The binder covers a patch where a helix of the target lies beside a strand, exposing a run of hydrophobic side chains with an acidic turn at one edge. The target is probable small nuclear ribonucleoprotein E from Caenorhabditis, and the binder is a nanobody. Every structure and binding effect described here is computed, and none is measured.

Target sequence: MSQRKIQKVMVQPVNLIFRYLQNRTRVQIWLYEDVTHRLEGYIIGFDEFMNVVFDEAEEVNMKTKGRNKIGRILLKGDNITLIHAAAQEA

Starting nanobody: QLQLVESGGGLVQAGGSLRLSCTASGRTYRMGWFRQGPGKEREFVALINSSGSTTYYADSVKGRFTISRDNAKNTLYLQMNSLKSEDTAVYYCAAQGDDGPFTPEGAYWGKGTRVTVSS

Numbering is sequential along each chain, with no antibody scheme. Edits are always on the binder, and each mutant is built from and compared with the current lead, initially the starting nanobody.

Y56H replaces a tyrosine that rests against target V14, E48 and M50. The way I see it, this is a non-event for predicted binding. Histidine keeps those neighbours and hydrogen-bonds to the E48 backbone, while binder E41 gains a salt bridge to target R19. The extra bonds bring no evident benefit, and the edit is not kept.

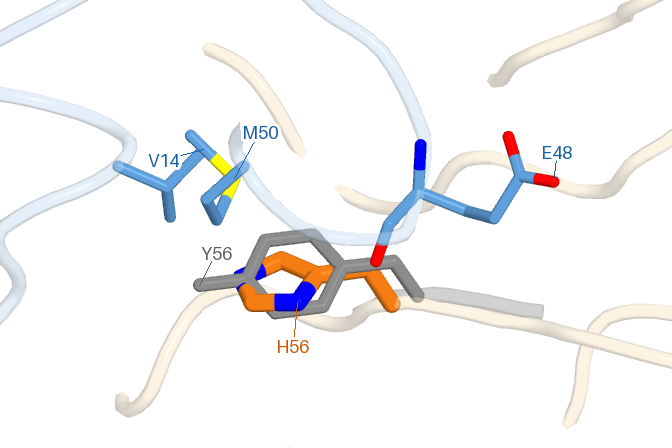
Y56H with target V14, E48 and M50, showing the old side chain in gray, the new one in orange and target residues in blue. In every panel, a dashed line is a polar contact in that particular model; the description keeps to bonds found in a majority of the models.

R30N+F102I changes an arginine that lies on target D47 and forms a salt bridge with E48, and a phenylalanine that meets target F46 through both packing and a backbone-to-backbone hydrogen bond. The pair makes predicted binding weaker. N30 hydrogen-bonds to E48, and I102 keeps the backbone bond but loses the packing. That loss may outweigh contacts gained elsewhere, though neither edit can be blamed alone.

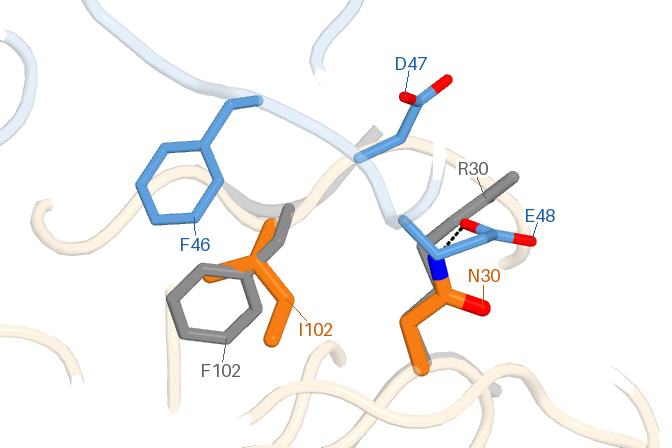
R30N+F102I with target F46, D47 and E48.

T54S+Y56R trims a threonine touching target E48 and F49 and replaces the tyrosine beside target V14, E48 and M50. With both applied, binding is predicted to be enhanced, and this mutant becomes the current lead. S54 keeps the threonine's contacts, while R56 lies against E48 and M50 and hydrogen-bonds to the E48 backbone. Binder P101 also reaches target F46. A positive charge plausibly suits the acidic turn, but this mutant cannot separate the two edits.

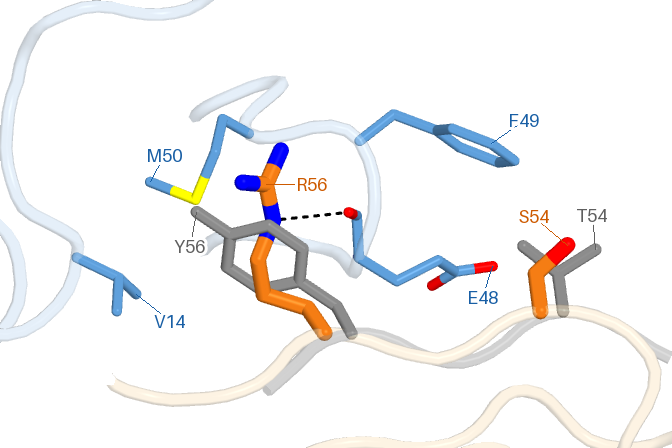
T54S+Y56R with target V14, E48, F49 and M50.

R56K exchanges that arginine on target E48 and M50 for lysine. I read the prediction as no real change in binding, so arginine stays. Lysine touches target V14, E48 and M50 without the backbone bond, suggesting that charge matters more than that bond.

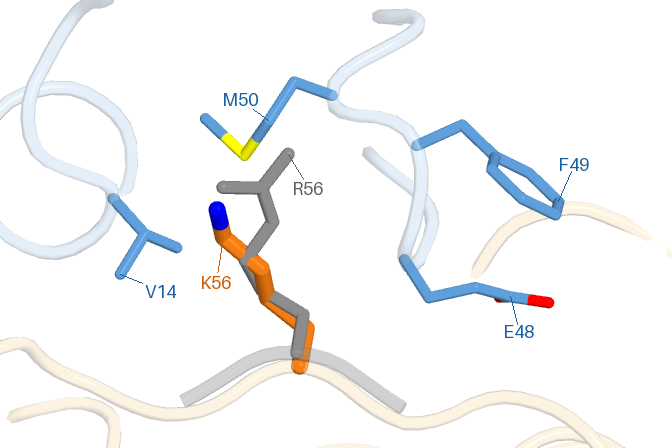
R56K with target V14, E48, F49 and M50.

R56E reverses the charge next to target E48 and M50. It makes modelled binding weaker. Glutamate touches target V14 and E48 but leaves M50, and binder F44 loses its backbone hydrogen bond to target N15. Repulsion between neighbouring carboxylates is a likely cause.

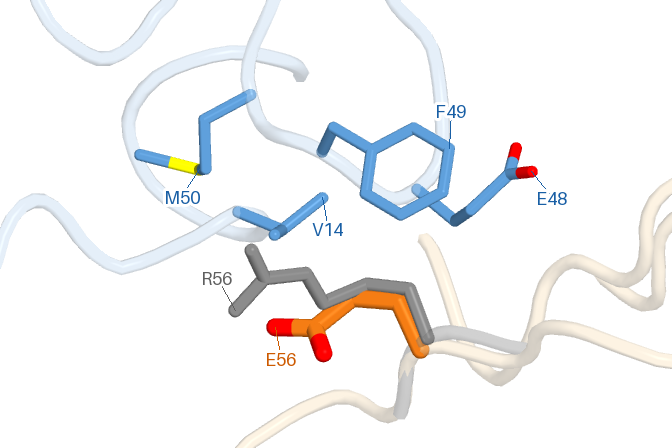
R56E with target V14, E48, F49 and M50.

F102V puts a small, branched side chain in place of the ring on target F46. With it applied, binding is expected to be sharply reduced. No reliable bound arrangement emerges, so new contacts cannot be read. Valine is probably too short to stand in for the ring.

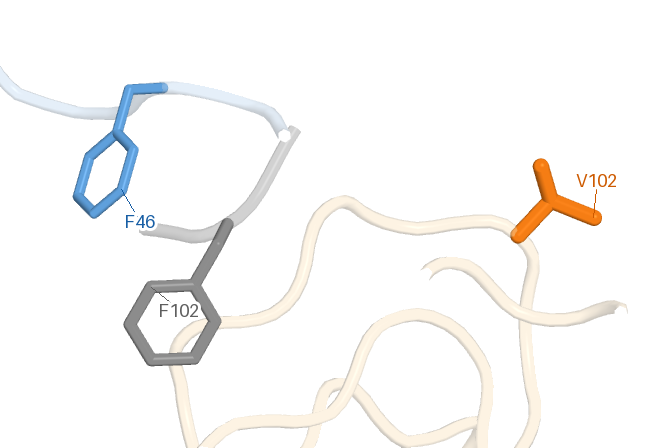
F102V laid onto the earlier design's pose, with target F46.

P104V replaces a proline nestled against F18 and L21 of the target helix. As I see it, this is a large predicted loss for binding. The nanobody can no longer be placed with confidence. Proline restricts the backbone, so it may hold this binder loop in a shape that fits.

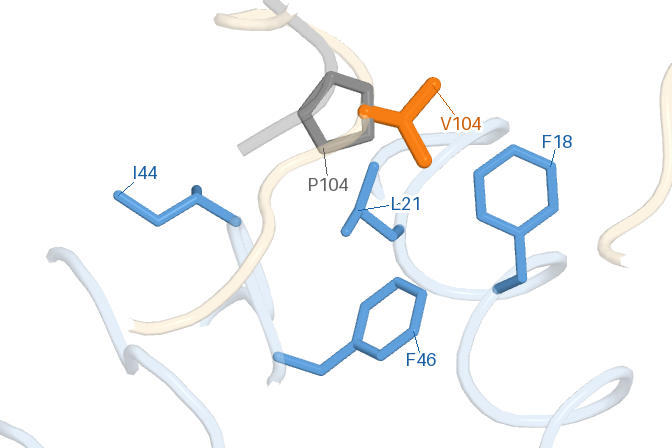
P104V laid onto the earlier design's pose, with target F18, L21, I44 and F46.

R30N+T103H alters the arginine on target D47 and E48 and a threonine that only grazes target I44 and G45. Together they make predicted binding much weaker, with no trustworthy pose. Histidine might crowd the target strand, but its effect is not isolated.

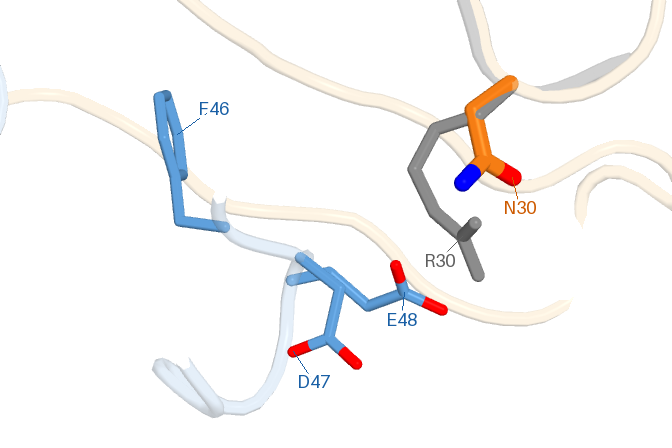
R30N from the double mutant laid onto the earlier design's pose, with target F46, D47 and E48.

R30H replaces the same arginine, with its packing on target D47 and salt bridge to E48. With this edit, computed binding is enhanced, and H30 joins the current lead. Histidine hydrogen-bonds to E48 and gives up D47, while binder S54 loses touch with target F49. A compact polar ring may fit better than a long, flexible arginine, though the contacts alone do not explain the gain.

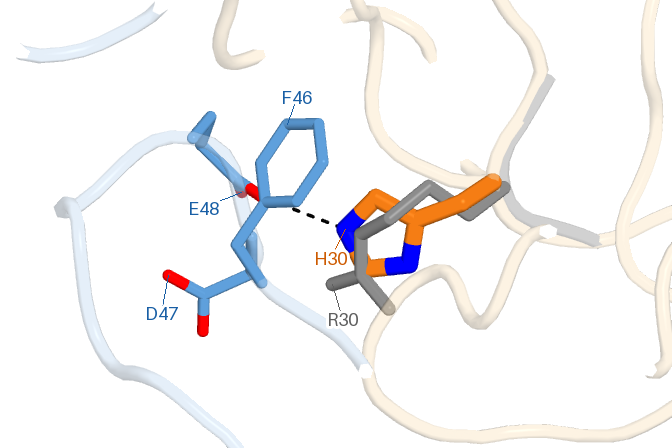
R30H with target F46, D47 and E48.

H30Y+T103E changes the histidine bonded to target E48 and the threonine skimming target I44 and G45. To my eye, this is a large loss for predicted binding. The nanobody shifts: Y30 now brushes target Y32 and T81, E103 brushes target L16, I17 and I83, and binder P101 leaves target F46. Either the added bulk or the new charge could be responsible.

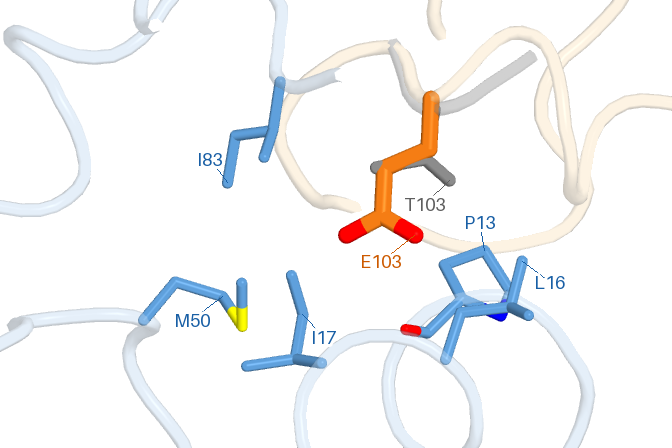
T103E with target P13, L16, I17, M50 and I83, the old binder laid onto the new pose.

P104I puts a larger hydrophobic residue where proline meets target F18 and L21. It makes modelled binding much weaker. In a shifted pose, isoleucine keeps L21, loses F18 and forms a backbone hydrogen bond with target I44. As with valine, hydrophobicity seems a poor substitute for proline's shape.

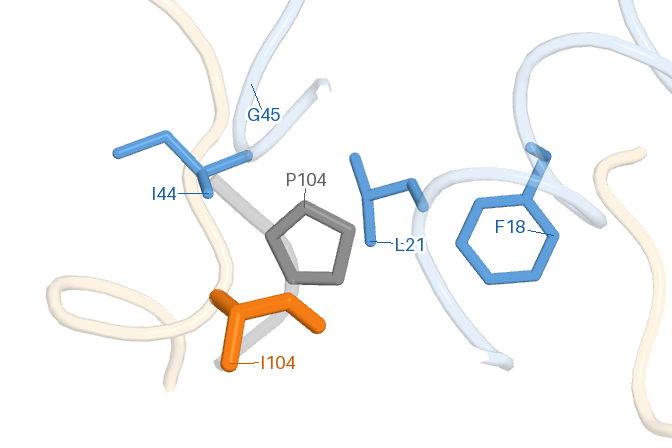
P104I with target F18, L21, I44 and G45.

P101M swaps the proline lying on target F46 and V53 for a long, flexible side chain. With it applied, predicted binding is greatly reduced, and no convincing pose remains. This position, too, may depend on a compact, rigid residue.

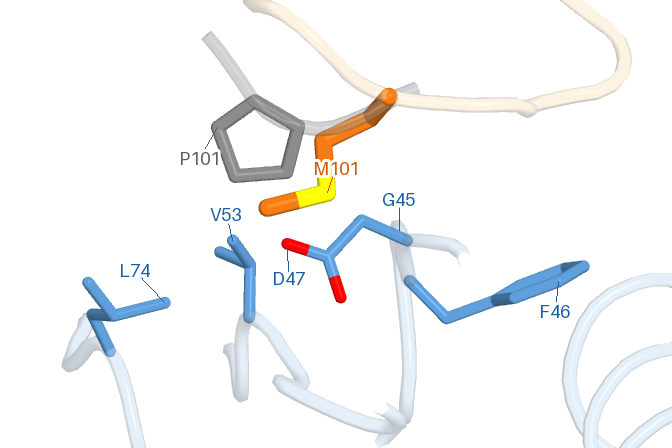
P101M with target G45, F46, D47, V53 and L74.

R56Y restores tyrosine where the current lead's arginine touches target V14, E48 and M50. The way I see it, this is a loss for predicted binding. Tyrosine touches the same residues, which points to charge as the likely difference and agrees with the lysine and glutamate mutants.

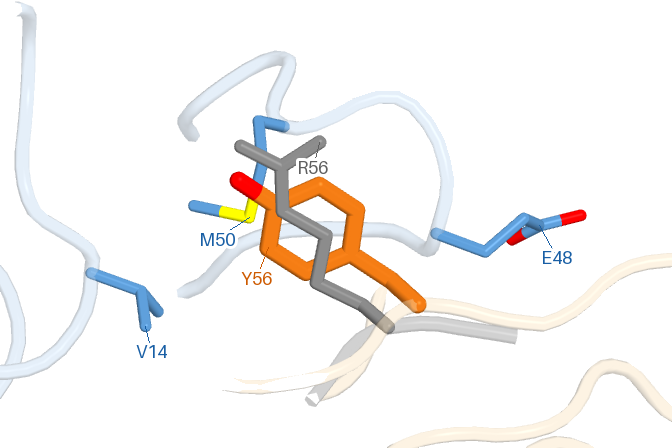
R56Y with target V14, E48 and M50.

N49R replaces a binder asparagine that hydrogen-bonds to target E48. It makes computed binding weaker, even though arginine forms a salt bridge with E48. The contacts do not explain this; perhaps the longer side chain is hard to accommodate around a glutamate that already has several partners.

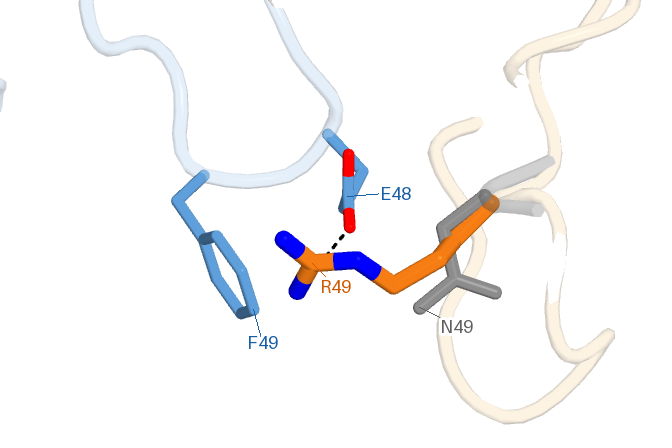
N49R with target E48 and F49.

T55R+F102Y changes a threonine at the fringe of target E48 and adds a hydroxyl to the ring on target F46. With both applied, binding is expected to fall steeply, and the nanobody's placement is uncertain. Burying a hydroxyl could be costly, but the arginine may also contribute.

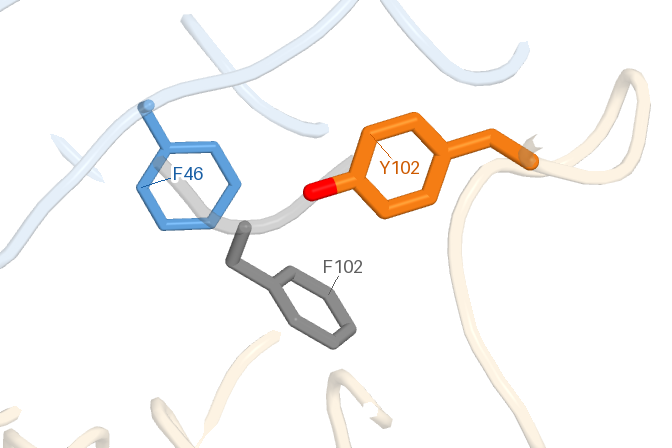
F102Y from the double mutant laid onto the earlier design's pose, with target F46.

S54Y+F102N enlarges the serine against target E48 and replaces the ring on target F46 with a small amide. I read this as a large predicted loss for binding. No dependable pose appears. Losing the phenylalanine is a plausible cause, given F102V, although tyrosine might also crowd the turn.

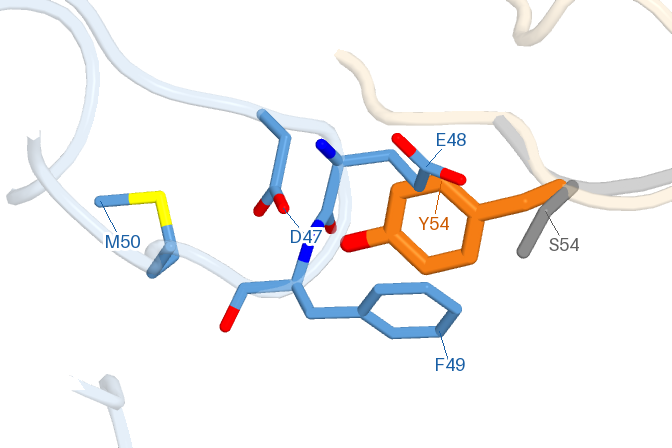
S54Y from the double mutant laid onto the earlier design's pose, with target D47, E48, F49 and M50.

S54T+R56Y returns the serine on target E48 and the arginine on target V14, E48 and M50 to their starting identities. The pair makes predicted binding much weaker. Those contacts persist, and T54 adds target F49, so they offer no explanation. The drop exceeds that for R56Y alone, suggesting that serine is preferable at 54, at least alongside Y56.

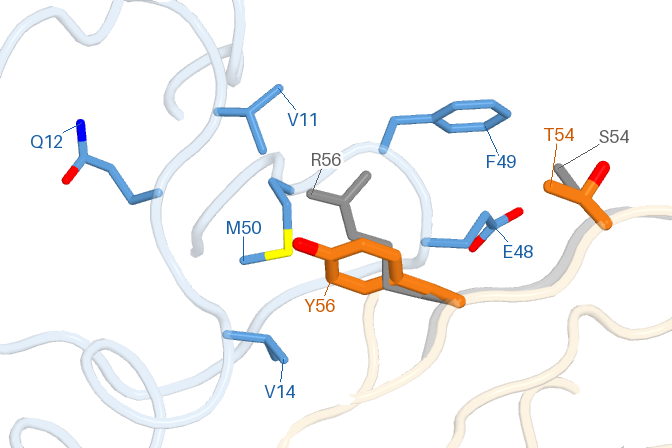
S54T+R56Y with target V11, Q12, V14, E48, F49 and M50.

S54G+T103P removes the side chain touching target E48 and puts proline in place of the threonine just reaching target I44 and G45. With these applied, modelled binding is greatly reduced, leaving no credible pose. Proline could distort the backbone next to binder F102, or glycine could loosen its own loop.

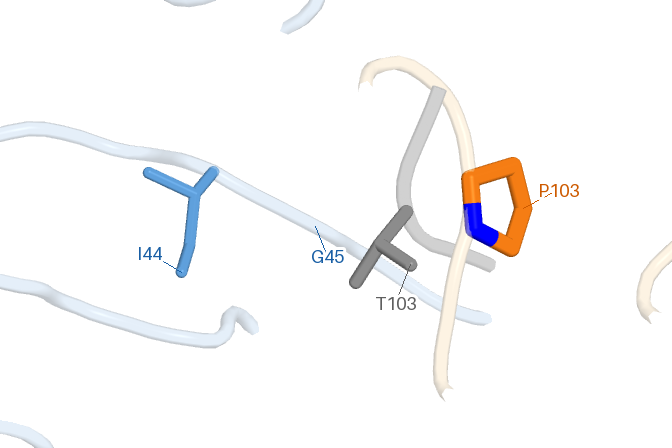
T103P from the double mutant laid onto the earlier design's pose, with target I44 and G45.

The best design overall carries R30H+T54S+Y56R. It is predicted to bind better than the starting nanobody, with moderate confidence in the modelled interface.

Final sequence: QLQLVESGGGLVQAGGSLRLSCTASGRTYHMGWFRQGPGKEREFVALINSSGSSTRYADSVKGRFTISRDNAKNTLYLQMNSLKSEDTAVYYCAAQGDDGPFTPEGAYWGKGTRVTVSS

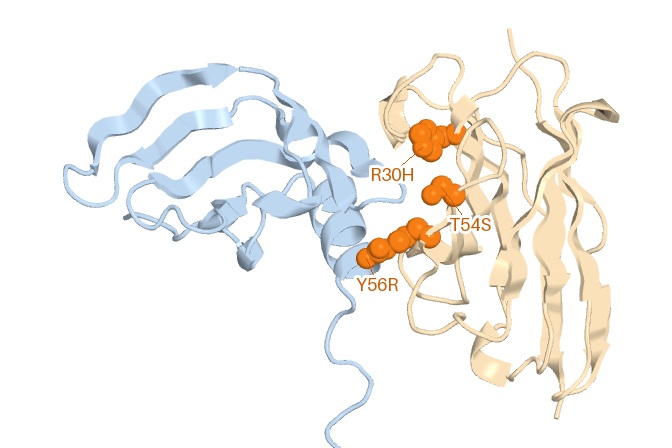
The whole final complex, with the target in pale blue, the binder in pale orange and side chains that differ from the start as orange spheres.

The predictions favor a binder that covers the target's hydrophobic patch with rings and rigid shapes. Binder P101 sits on target F46 and V53, F102 packs and pairs its backbone with target F46, and P104 rests on target F18 and L21. Every mutant altering these residues fares worse, as do those altering T103, though T103 is never changed alone. Binder F34, F44 and L47 extend the cover over target V14, F18 and F46, while binder E41 and R42 hydrogen-bond to target N23 and Q22, respectively; none of these is tested by an edit.

Around target E48, the predictions favor histidine at binder position 30 and asparagine at 49 as hydrogen-bond partners, a small serine at 54, and a positive arginine or lysine at 56. They argue against an acid at 56, against disturbing the loop from 101 to 104, and against choosing arginine at 30 or 49 simply because it can form a salt bridge.